# Substitutions in a minibinder against a lipocalin-like protein

The target is a lipocalin-like domain-containing protein from Bacteroidota, possibly one domain of it. The site spans strands, loops and short helical segments, with both polar and nonpolar side chains.

Target sequence: MKKNTSYWFYCVALLATMLGTSCSKDEESTPEGPTVALSKDDVSGKSGQQVESVVTVTAPGNLKSLTVSKQVNLQNDNTFGTNGTQTVQLSGTEQKTFTYNFTYTQAADEVDKLVGFTFKAVDANGKTAEKVLTVNTAASGAQILATYRWNLKSKLHTTPNPDAETITDCEKDDSFVYNENGTMAVNYGTQACTFDGFNVYKGWTLSADEQVFTQTYESAFDPSKVTVETYKVLSLTKDRLVMEITLDLSVFGPPYTSNETFVYTFDASPK

Starting minibinder, 81 residues: KVPIYQLISNYPLIIDLFDKFKENPEAYIEYDEETGKYGVILVDNDKKEAYLLDIFSDKEEAEEFAEAVNKALKNYLEKRK

Predicted starting complex, target first:
């Protein structure tokens, strides 16, 4: 079946003309869609800290809406805003640019979860753009302390007697629980010391910078006598607590002074 | 057992006992023939109150602990005067 060569040349030229006409129509029908940019795409912090990102929207077709939705581990959080969405109040009509200072306070139940905020812009022509802010939440020191049981492992006498282990057999199964409400409990295990229970533990604190830990107890012999033990936090992780205390041991005479330092080490276990 | 560090670990309570006895506390060793163990007992010398501080299987450990208590007691009473 042979095709006419003249017909072939005219058909190719005609098809090229029709394609050229179609392409020119598409380029002028509507403005470009919106864009969304974030000053920070990924932020990290501890629970209770505020994180921020500046949302910059351009909309040649005029901005109609900007919404924020929240995801936790890639699942929508329908408790955020109204039915999972917060509508950002715009400053007027016919906006071609808009800036929004987004802030978020990281929650304790979001520790080690992937938290995302989706910013969706819609223009007056129905065109859309999206951008996601990722938020990574670490546990605070107080949250770490309140999550675990702290098992006493070591009491090193460091000054002036470097690295002398002083933990006794009756202390080796001692463990501590620090509750979120500031209360605490001590478990002396199966080998209790003679004086166990005579420190009536009342509470604990951790400083905002997480460097100073306190615990407070009353004497069972005299409840009006309150002792606050103040520790320097050397290390606090999900696995281990290391903290230092300075004691006045001058009552025991030489070689003991008013500035004797001890480093206590605890291992974490489930409550 | 390391007797001095046992005492150091509980020193706030030892000080509270020194205060409670007021005038003339003393630590001494009491042997329990039924258990074969040595108790270190803090006593008011008016013999109205007594507290068991610790128990030891080894006599020399009990003696070291009692000596440390009495040394601390002496130093404490001197500072209060």
């Amino acid at each position: 079946m042979k095709k006419n060569t003249s017909y072939w040349f005219y058909c190719v030229a005609l098809l090229a003309t029709m394609l050229g006409t179609s392409c020119s129509k598409d380029e002028e029908s509507t403005p470009e869609g919106p864009t969304v940019a974030l000053s920070k795409d990924d932020v990290s912090g501890k629970s209770g800290q505020q994180v921020e990102s500046v949302v910059t929207v351009t909309a040649p077709g005029n901005l109609k809406s900007l919404t924020v939705s929240k995801q936790v581990n890639l699942q929508n959080d329908n408790t955020f805003g109204t039915n999972g969405t917060q509508t950002v109040q715009l400053s007027g009509t016919e906006q071609k640019t808009f800036t929004y200072n987004f802030t978020y306070t990281q929650a304790a139940d979001e520790v080690d979860k992937l938290v995302g905020f989706t910013f969706k812009a819609v223009d007056a022509n129905g065109k859309t753009a999206e951008k996601v802010l990722t938020v990574n939440t670490a546990a605070s020191g107080a949250q770490i302390l309140a999550t675990y049981r702290w098992n006493l492992k070591s009491k090193l006498h460091t000054t002036p007697n470097p690295d002398a282990e002083t933990i006794t057999d009756c202390e080796k199964d001692d463990s501590f629980v620090y509750n979120e409400n500031g209360t605490m409990a001590v478990n002396y295990g199966t080998q209790a010391c003679t004086f166990d229970g005579f420190n009536v533990y009342k509470g604990w604190t951790l400083s905002a910078d997480e460097q100073v830990f306190t615990q407070t107890y009353e004497s069972a012999f005299d409840p009006s006598k309150v002792t606050v033990e103040t520790y320097k936090v050397l290390s606090l992780t999900k696995d281990r607590l290391v903290m230092e205390i300075t004691l006045d041991l001058s009552v025991f005479g030489p070689p003991y002074t008013s500035n004797e330092t001890f480093v206590y080490t605890f291992d974490a276990s489930p409550k | 057992k390391v007797p001095i560090y046992q005492l150091i670990s509980n020193y706030p309570l030892i000080i509270d006992l020194f205060d409670k006895f007021k005038e003339n506390p003393e630590a001494y060793i009491e042997y329990d023939e039924e258990t074969g163990k040595y108790g270190v007992i803090l006593v008011d010398n008016d013999k109205k109150e007594a507290y068991l501080l610790d128990i030891f299987s080894d006599k020399e450990e009990a003696e070291e602990f009692a000596e440390a208590v009495n040394k601390a007691l002496k130093n404490y009473l001197e500072k209060r005067k």

All structures and binding outcomes here are computer predictions rather than measurements. Each variant is made from the template, the best design so far, and compared with it. Residues belong to the binder unless marked as the target's.

## 1. Leu17Lys + Asp19Ile + Leu53Phe + Asn75Glu

Problem: Is predicted binding tighter or looser after these substitutions?

Solution: Far looser. In the template, Leu17 and Leu53 lie against target Phe195, Asp19 forms a salt bridge with target Lys225, and Asn75 hydrogen-bonds to the backbone of target Val251. The variant cannot be placed reliably, so which change matters is unknown.

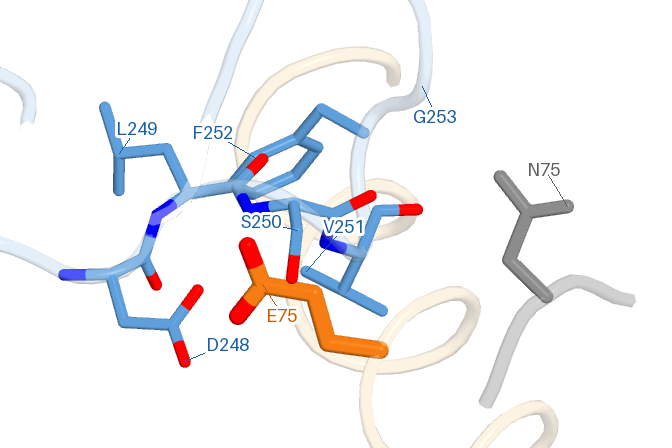
Asn75Glu overlaid on the template's pose near target Ser250, Val251 and Phe252, with the old side chain gray, the new orange and target residues blue. In every panel, a dashed line is a polar contact in that particular model; only those that persist from model to model count as bonds in the text.

## 2. Ile4Leu + Ser9Gly + Tyr11Gln + Ala68Leu

Problem: Would this variant be expected to bind more weakly than the template, or more strongly?

Solution: More weakly, most likely. Its pose is uncertain, but glycine lacks the hydroxyl that Ser9 offers target Lys155, and glutamine lacks the ring that Tyr11 offers target Phe252. Either loss could contribute.

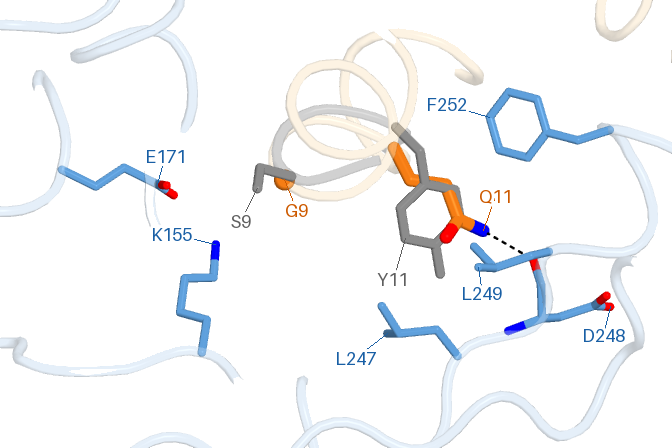
Tyr11Gln + Ser9Gly with target Lys155, Glu171 and Phe252.

## 3. Leu7Ile + Leu13Phe + Ile14Tyr + Ala72Leu

Problem: Can this set be regarded as beneficial for predicted binding?

Solution: No, it is about neutral. Positions 13 and 14 still meet target Phe195, and position 72 keeps target Phe252, which position 7 loses. Gains and losses may offset each other, and the template stays.

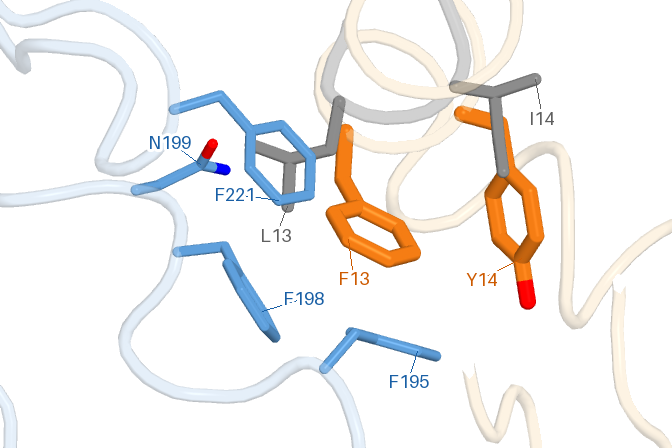
Leu13Phe + Ile14Tyr with target Phe195, Phe198 and Phe221.

## 4. Leu13Ile

Problem: Can you tell whether Leu13Ile improves or worsens modelled binding?

Solution: It improves it, and this variant becomes the template. Both side chains, in helix 2, contact target Phe195, Phe198, Asn199 and Phe221, while Tyr5 newly reaches target Asp163. Isoleucine branches nearer the backbone and may fit this aromatic patch better, though its unchanged partners leave that unproven.

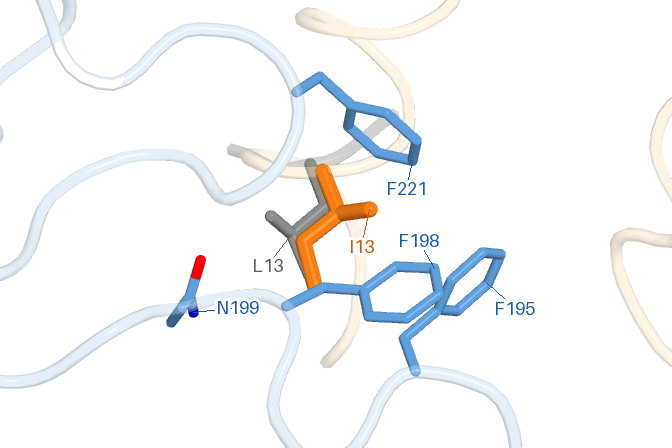
Leu13Ile with target Phe195, Phe198, Asn199 and Phe221.

## 5. Tyr11Arg + Ala72Asp

Problem: Rate this pair for predicted binding: helps, hurts, or neutral?

Solution: It hurts greatly. Tyr11 in helix 2 and Ala72 in helix 3 both rest on target Val251 and Phe252. No dependable pose emerges, plausibly because burying charges against this nonpolar surface is costly.

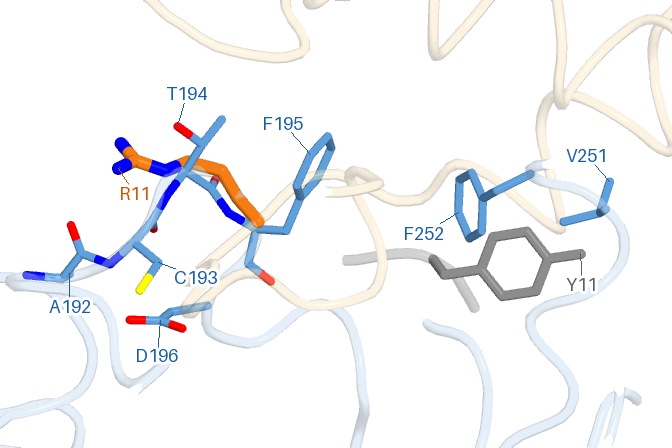
Tyr11Arg overlaid on the template's pose, with target Phe195, Val251 and Phe252.

## 6. Asp54Asn

Problem: Which direction does computed binding move with Asp54Asn?

Solution: Downward. Asp54, on strand 3, only grazes target Thr194, and the uncharged asparagine is similarly peripheral. Ile13 exchanges target Phe195 for target Tyr217 and Ser219, but the contacts give no clear cause.

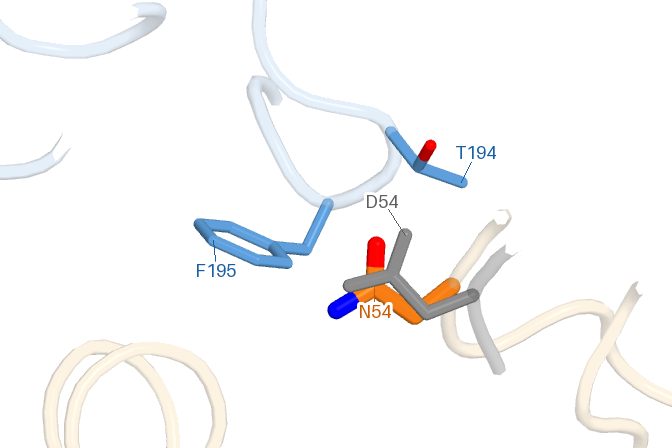
Asp54Asn with target Thr194 and Phe195.

## 7. Pro12Asn + Lys20Tyr + Tyr51Ile + Asp54Asn

Problem: Is binding predicted to be tighter or looser after these substitutions?

Solution: Tighter, and all four enter the template. Asn12 settles against target Tyr217, which proline only brushes. Tyr20 gains target Phe221, and Ile51 engages target Phe198 and Phe221. Fuller coverage of these rings may explain the gain. Since Asp54Asn alone is unfavorable, the benefit probably comes from among the other three.

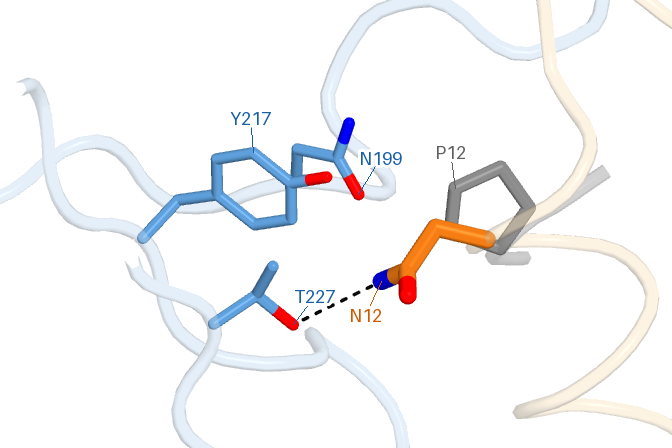
Pro12Asn with target Asn199, Tyr217 and Thr227.

## 8. Leu53Lys + Ile55Phe

Problem: Would this variant be expected to bind more weakly or more strongly than the template?

Solution: Much more weakly. On strand 3, Leu53 covers target Phe195, whereas Lys53 merely skims target Thr194, as position 55 does before and after. Ile51 also loses target Phe198 and Phe221, suggesting that the strand's hydrophobic fit is disturbed.

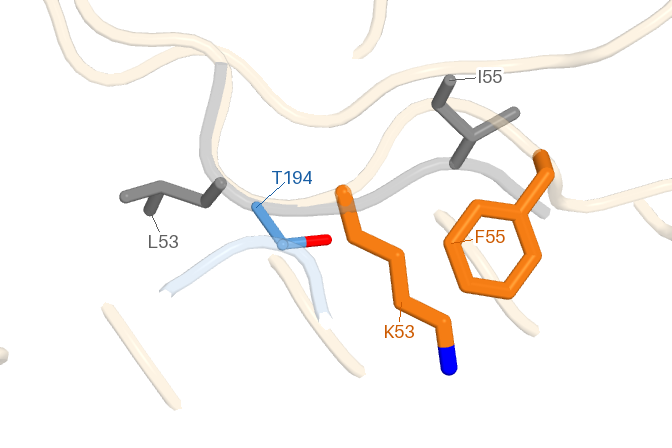
Leu53Lys + Ile55Phe near target Thr194, with the old binder overlaid on the new pose.

## 9. Leu17Val

Problem: Can Leu17Val be regarded as beneficial for modelled engagement of the target?

Solution: No, it is detrimental. Val17, in helix 2, keeps target Phe221 and adds target Phe198, but Leu53 loses target Phe195. The shorter side chain may shift the neighboring packing, so an extra partner need not mean a better fit.

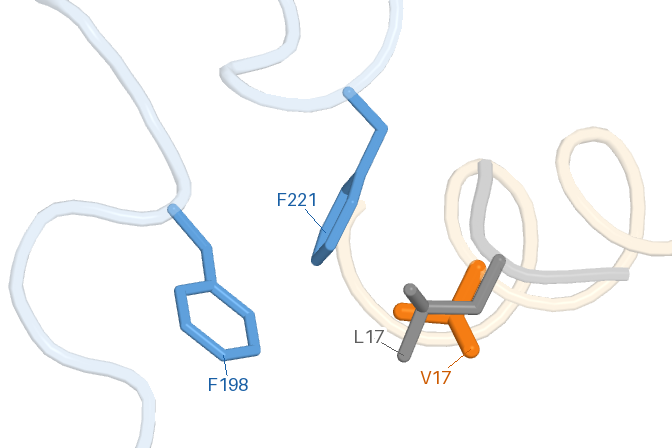
Leu17Val with target Phe198 and Phe221.

## 10. Ala68Ile

Problem: Can you tell whether Ala68Ile improves or worsens predicted binding?

Solution: It improves it, and Ile68 joins the template. Alanine at this helix 3 position makes no consistent contact, while isoleucine reaches target Phe252, as Ile4 now does too. The larger nonpolar side chain probably fills space beside that ring.

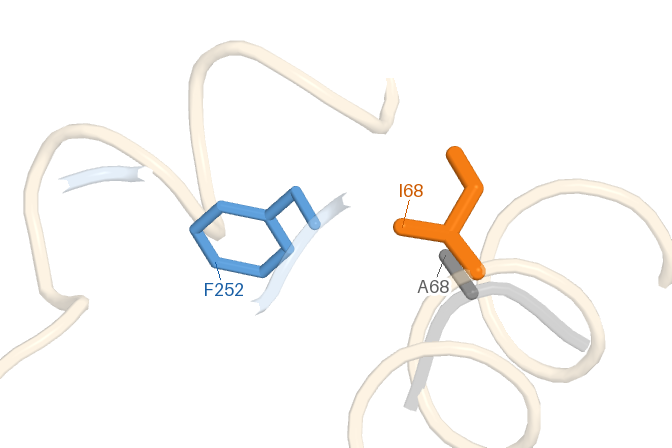
Ala68Ile with target Phe252.

## 11. Tyr20Arg

Problem: Rate Tyr20Arg for computed binding: helps, hurts, or neutral?

Solution: Neutral, so Tyr20 stays. Arginine keeps little of tyrosine's contact with target Phe221, and Ile68 loses target Phe252. New hydrogen bonds, from Ser9 to target Lys155 and from Asn54 to target Thr194, may compensate.

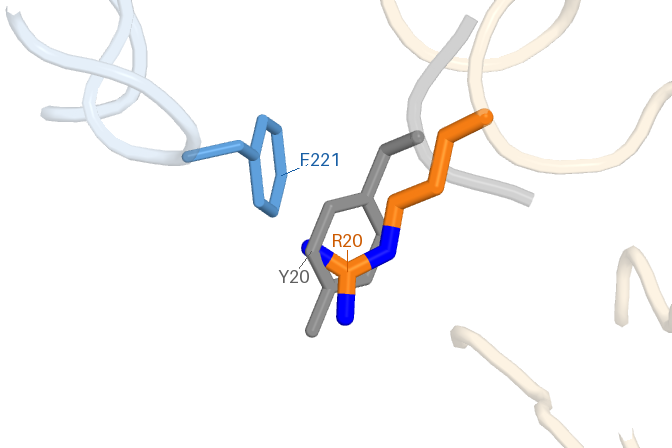
Tyr20Arg with target Phe221.

## 12. Ser9Thr + Tyr76Val

Problem: Which direction does predicted binding move with this pair?

Solution: Upward, and both are carried forward. Ser9, in the loop after helix 1, hydrogen-bonds to target Glu171. Thr9 instead bonds to target Lys155 and nestles against target Leu247, Phe262 and Tyr264. Val76 retains little of tyrosine's contact with target Val251. Threonine's combination of hydroxyl and methyl looks the likelier contributor, although neither substitution is tested alone.

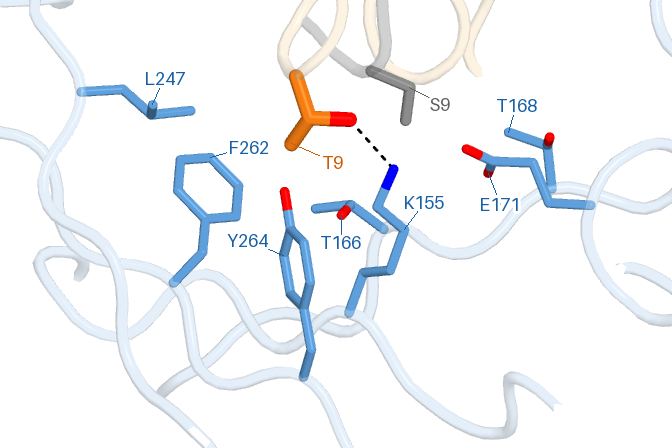
Ser9Thr with target Lys155, Glu171, Leu247, Phe262 and Tyr264.

## 13. Leu17Ile + Ile51Thr

Problem: Is modelled binding tighter or looser after this pair?

Solution: Far looser. Ile51 lies against target Phe198 and Phe221, but the smaller, polar Thr51 hardly reaches the former and loses the latter. Ile17 adds target Phe198, as the unfavorable Val17 does. Either substitution could be responsible.

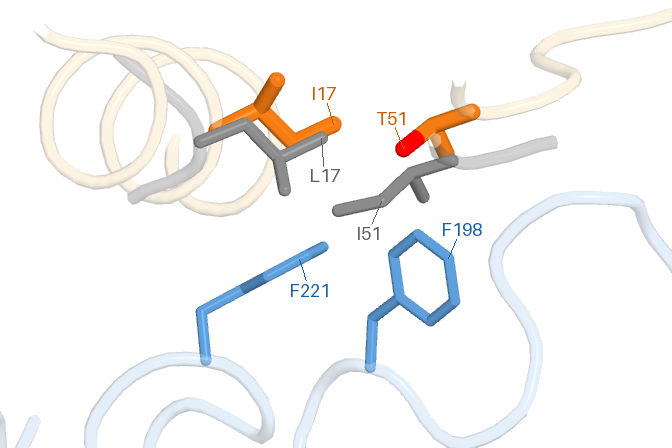
Leu17Ile + Ile51Thr with target Phe198 and Phe221.

## 14. Ile15Tyr

Problem: Would the Ile15Tyr variant be predicted to bind more weakly or more strongly?

Solution: Probably neither, and the template stays. Ile15, in helix 2, only brushes target Lys225 and Val251. Tyr15 makes a backbone hydrogen bond with the first and leans on the second, but Ile14 loses target Phe252, perhaps cancelling the gain.

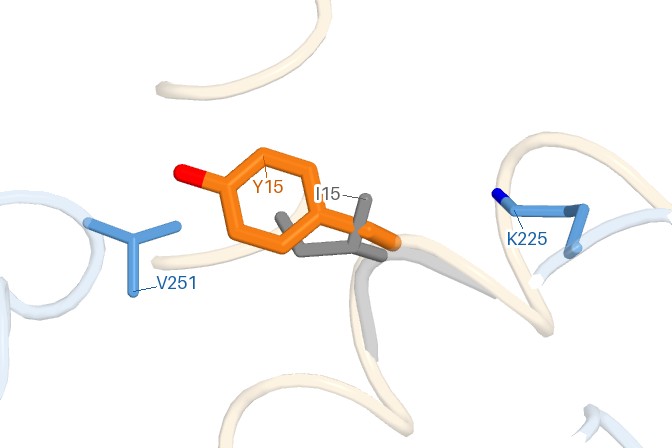
Ile15Tyr with target Lys225 and Val251.

## 15. Ile8Val + Asn54His

Problem: Can this pair be regarded as beneficial for predicted binding?

Solution: No, it is highly detrimental. Ile8, in helix 1, spans target Leu249, Tyr256 and Phe262. Valine, one carbon smaller, keeps only the last and picks up target Tyr264. Position 54 stays marginal, so poorer packing at position 8 is the likelier cause, though unproven.

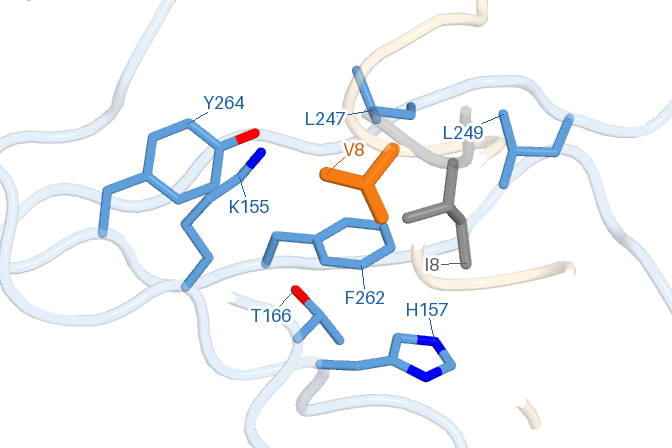
Ile8Val with target Leu249, Phe262 and Tyr264.

## 16. Thr9Leu + Asn54Asp

Problem: Can you tell whether this pair improves or worsens computed binding?

Solution: It worsens it greatly. Leu9 cannot supply the hydrogen bond to target Lys155 and retains only target Phe262. Asp54 gains a hydrogen bond to target Thr194 and is the preferred residue in variant 6, which points to the bulkier, hydroxyl-free leucine as the probable cause.

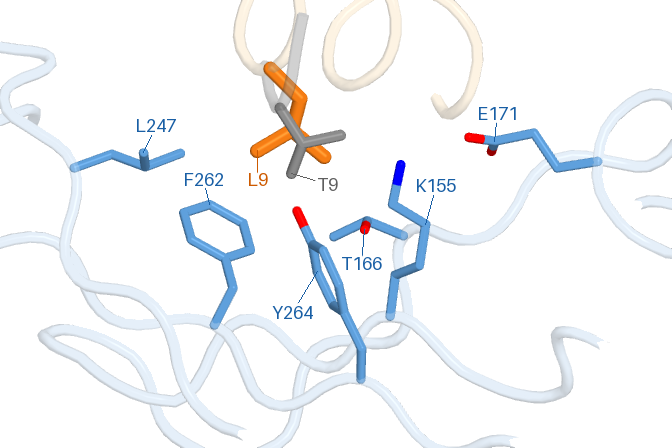
Thr9Leu with target Lys155, Leu247, Phe262 and Tyr264.

## What the target wants

The best design is variant 12, predicted to bind far better than the start, with a confidently modelled interface. It carries Ser9Thr + Pro12Asn + Leu13Ile + Lys20Tyr + Tyr51Ile + Asp54Asn + Ala68Ile + Tyr76Val.

Final sequence: KVPIYQLITNYNIIIDLFDYFKENPEAYIEYDEETGKYGVILVDNDKKEAILLNIFSDKEEAEEFAEIVNKALKNVLEKRK

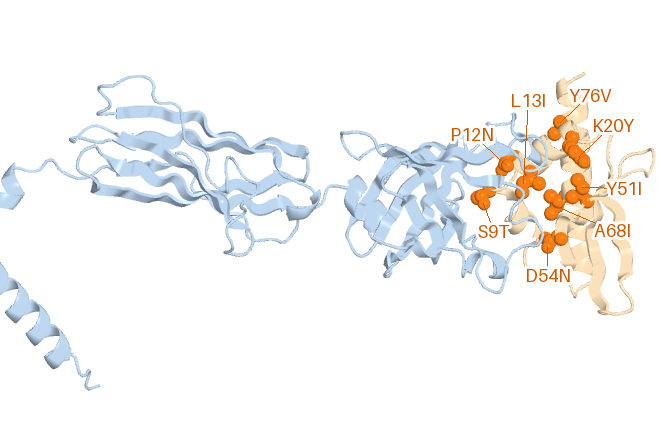
The final complex, with the target pale blue, the binder pale orange and the side chains that differ from the start as orange spheres.

The predictions favor well-fitted nonpolar side chains on two patches. Ile13, Leu17, Tyr20 and Ile51 cover the patch formed by target Phe195, Phe198 and Phe221. Ile4, Ile8, Tyr11, Ile68 and Ala72 cover that formed by target Leu249, Val251, Phe252 and Tyr256. Single substitutions directly support isoleucine at positions 13 and 68 and leucine over valine at 17, while position 20 tolerates arginine and position 15 tyrosine.

Around these patches, the favored design places polar groups: Thr9 for target Lys155, Asn12 for target Asn199 and Tyr217, and the acidic Asp16 and Asp19 for target Lys225.

With less certainty, because these substitutions come in combinations, the predictions disfavor charges at positions 11, 17, 53 and 72, a smaller side chain at 8, a polar one at 51, and loss of the hydroxyl at 9.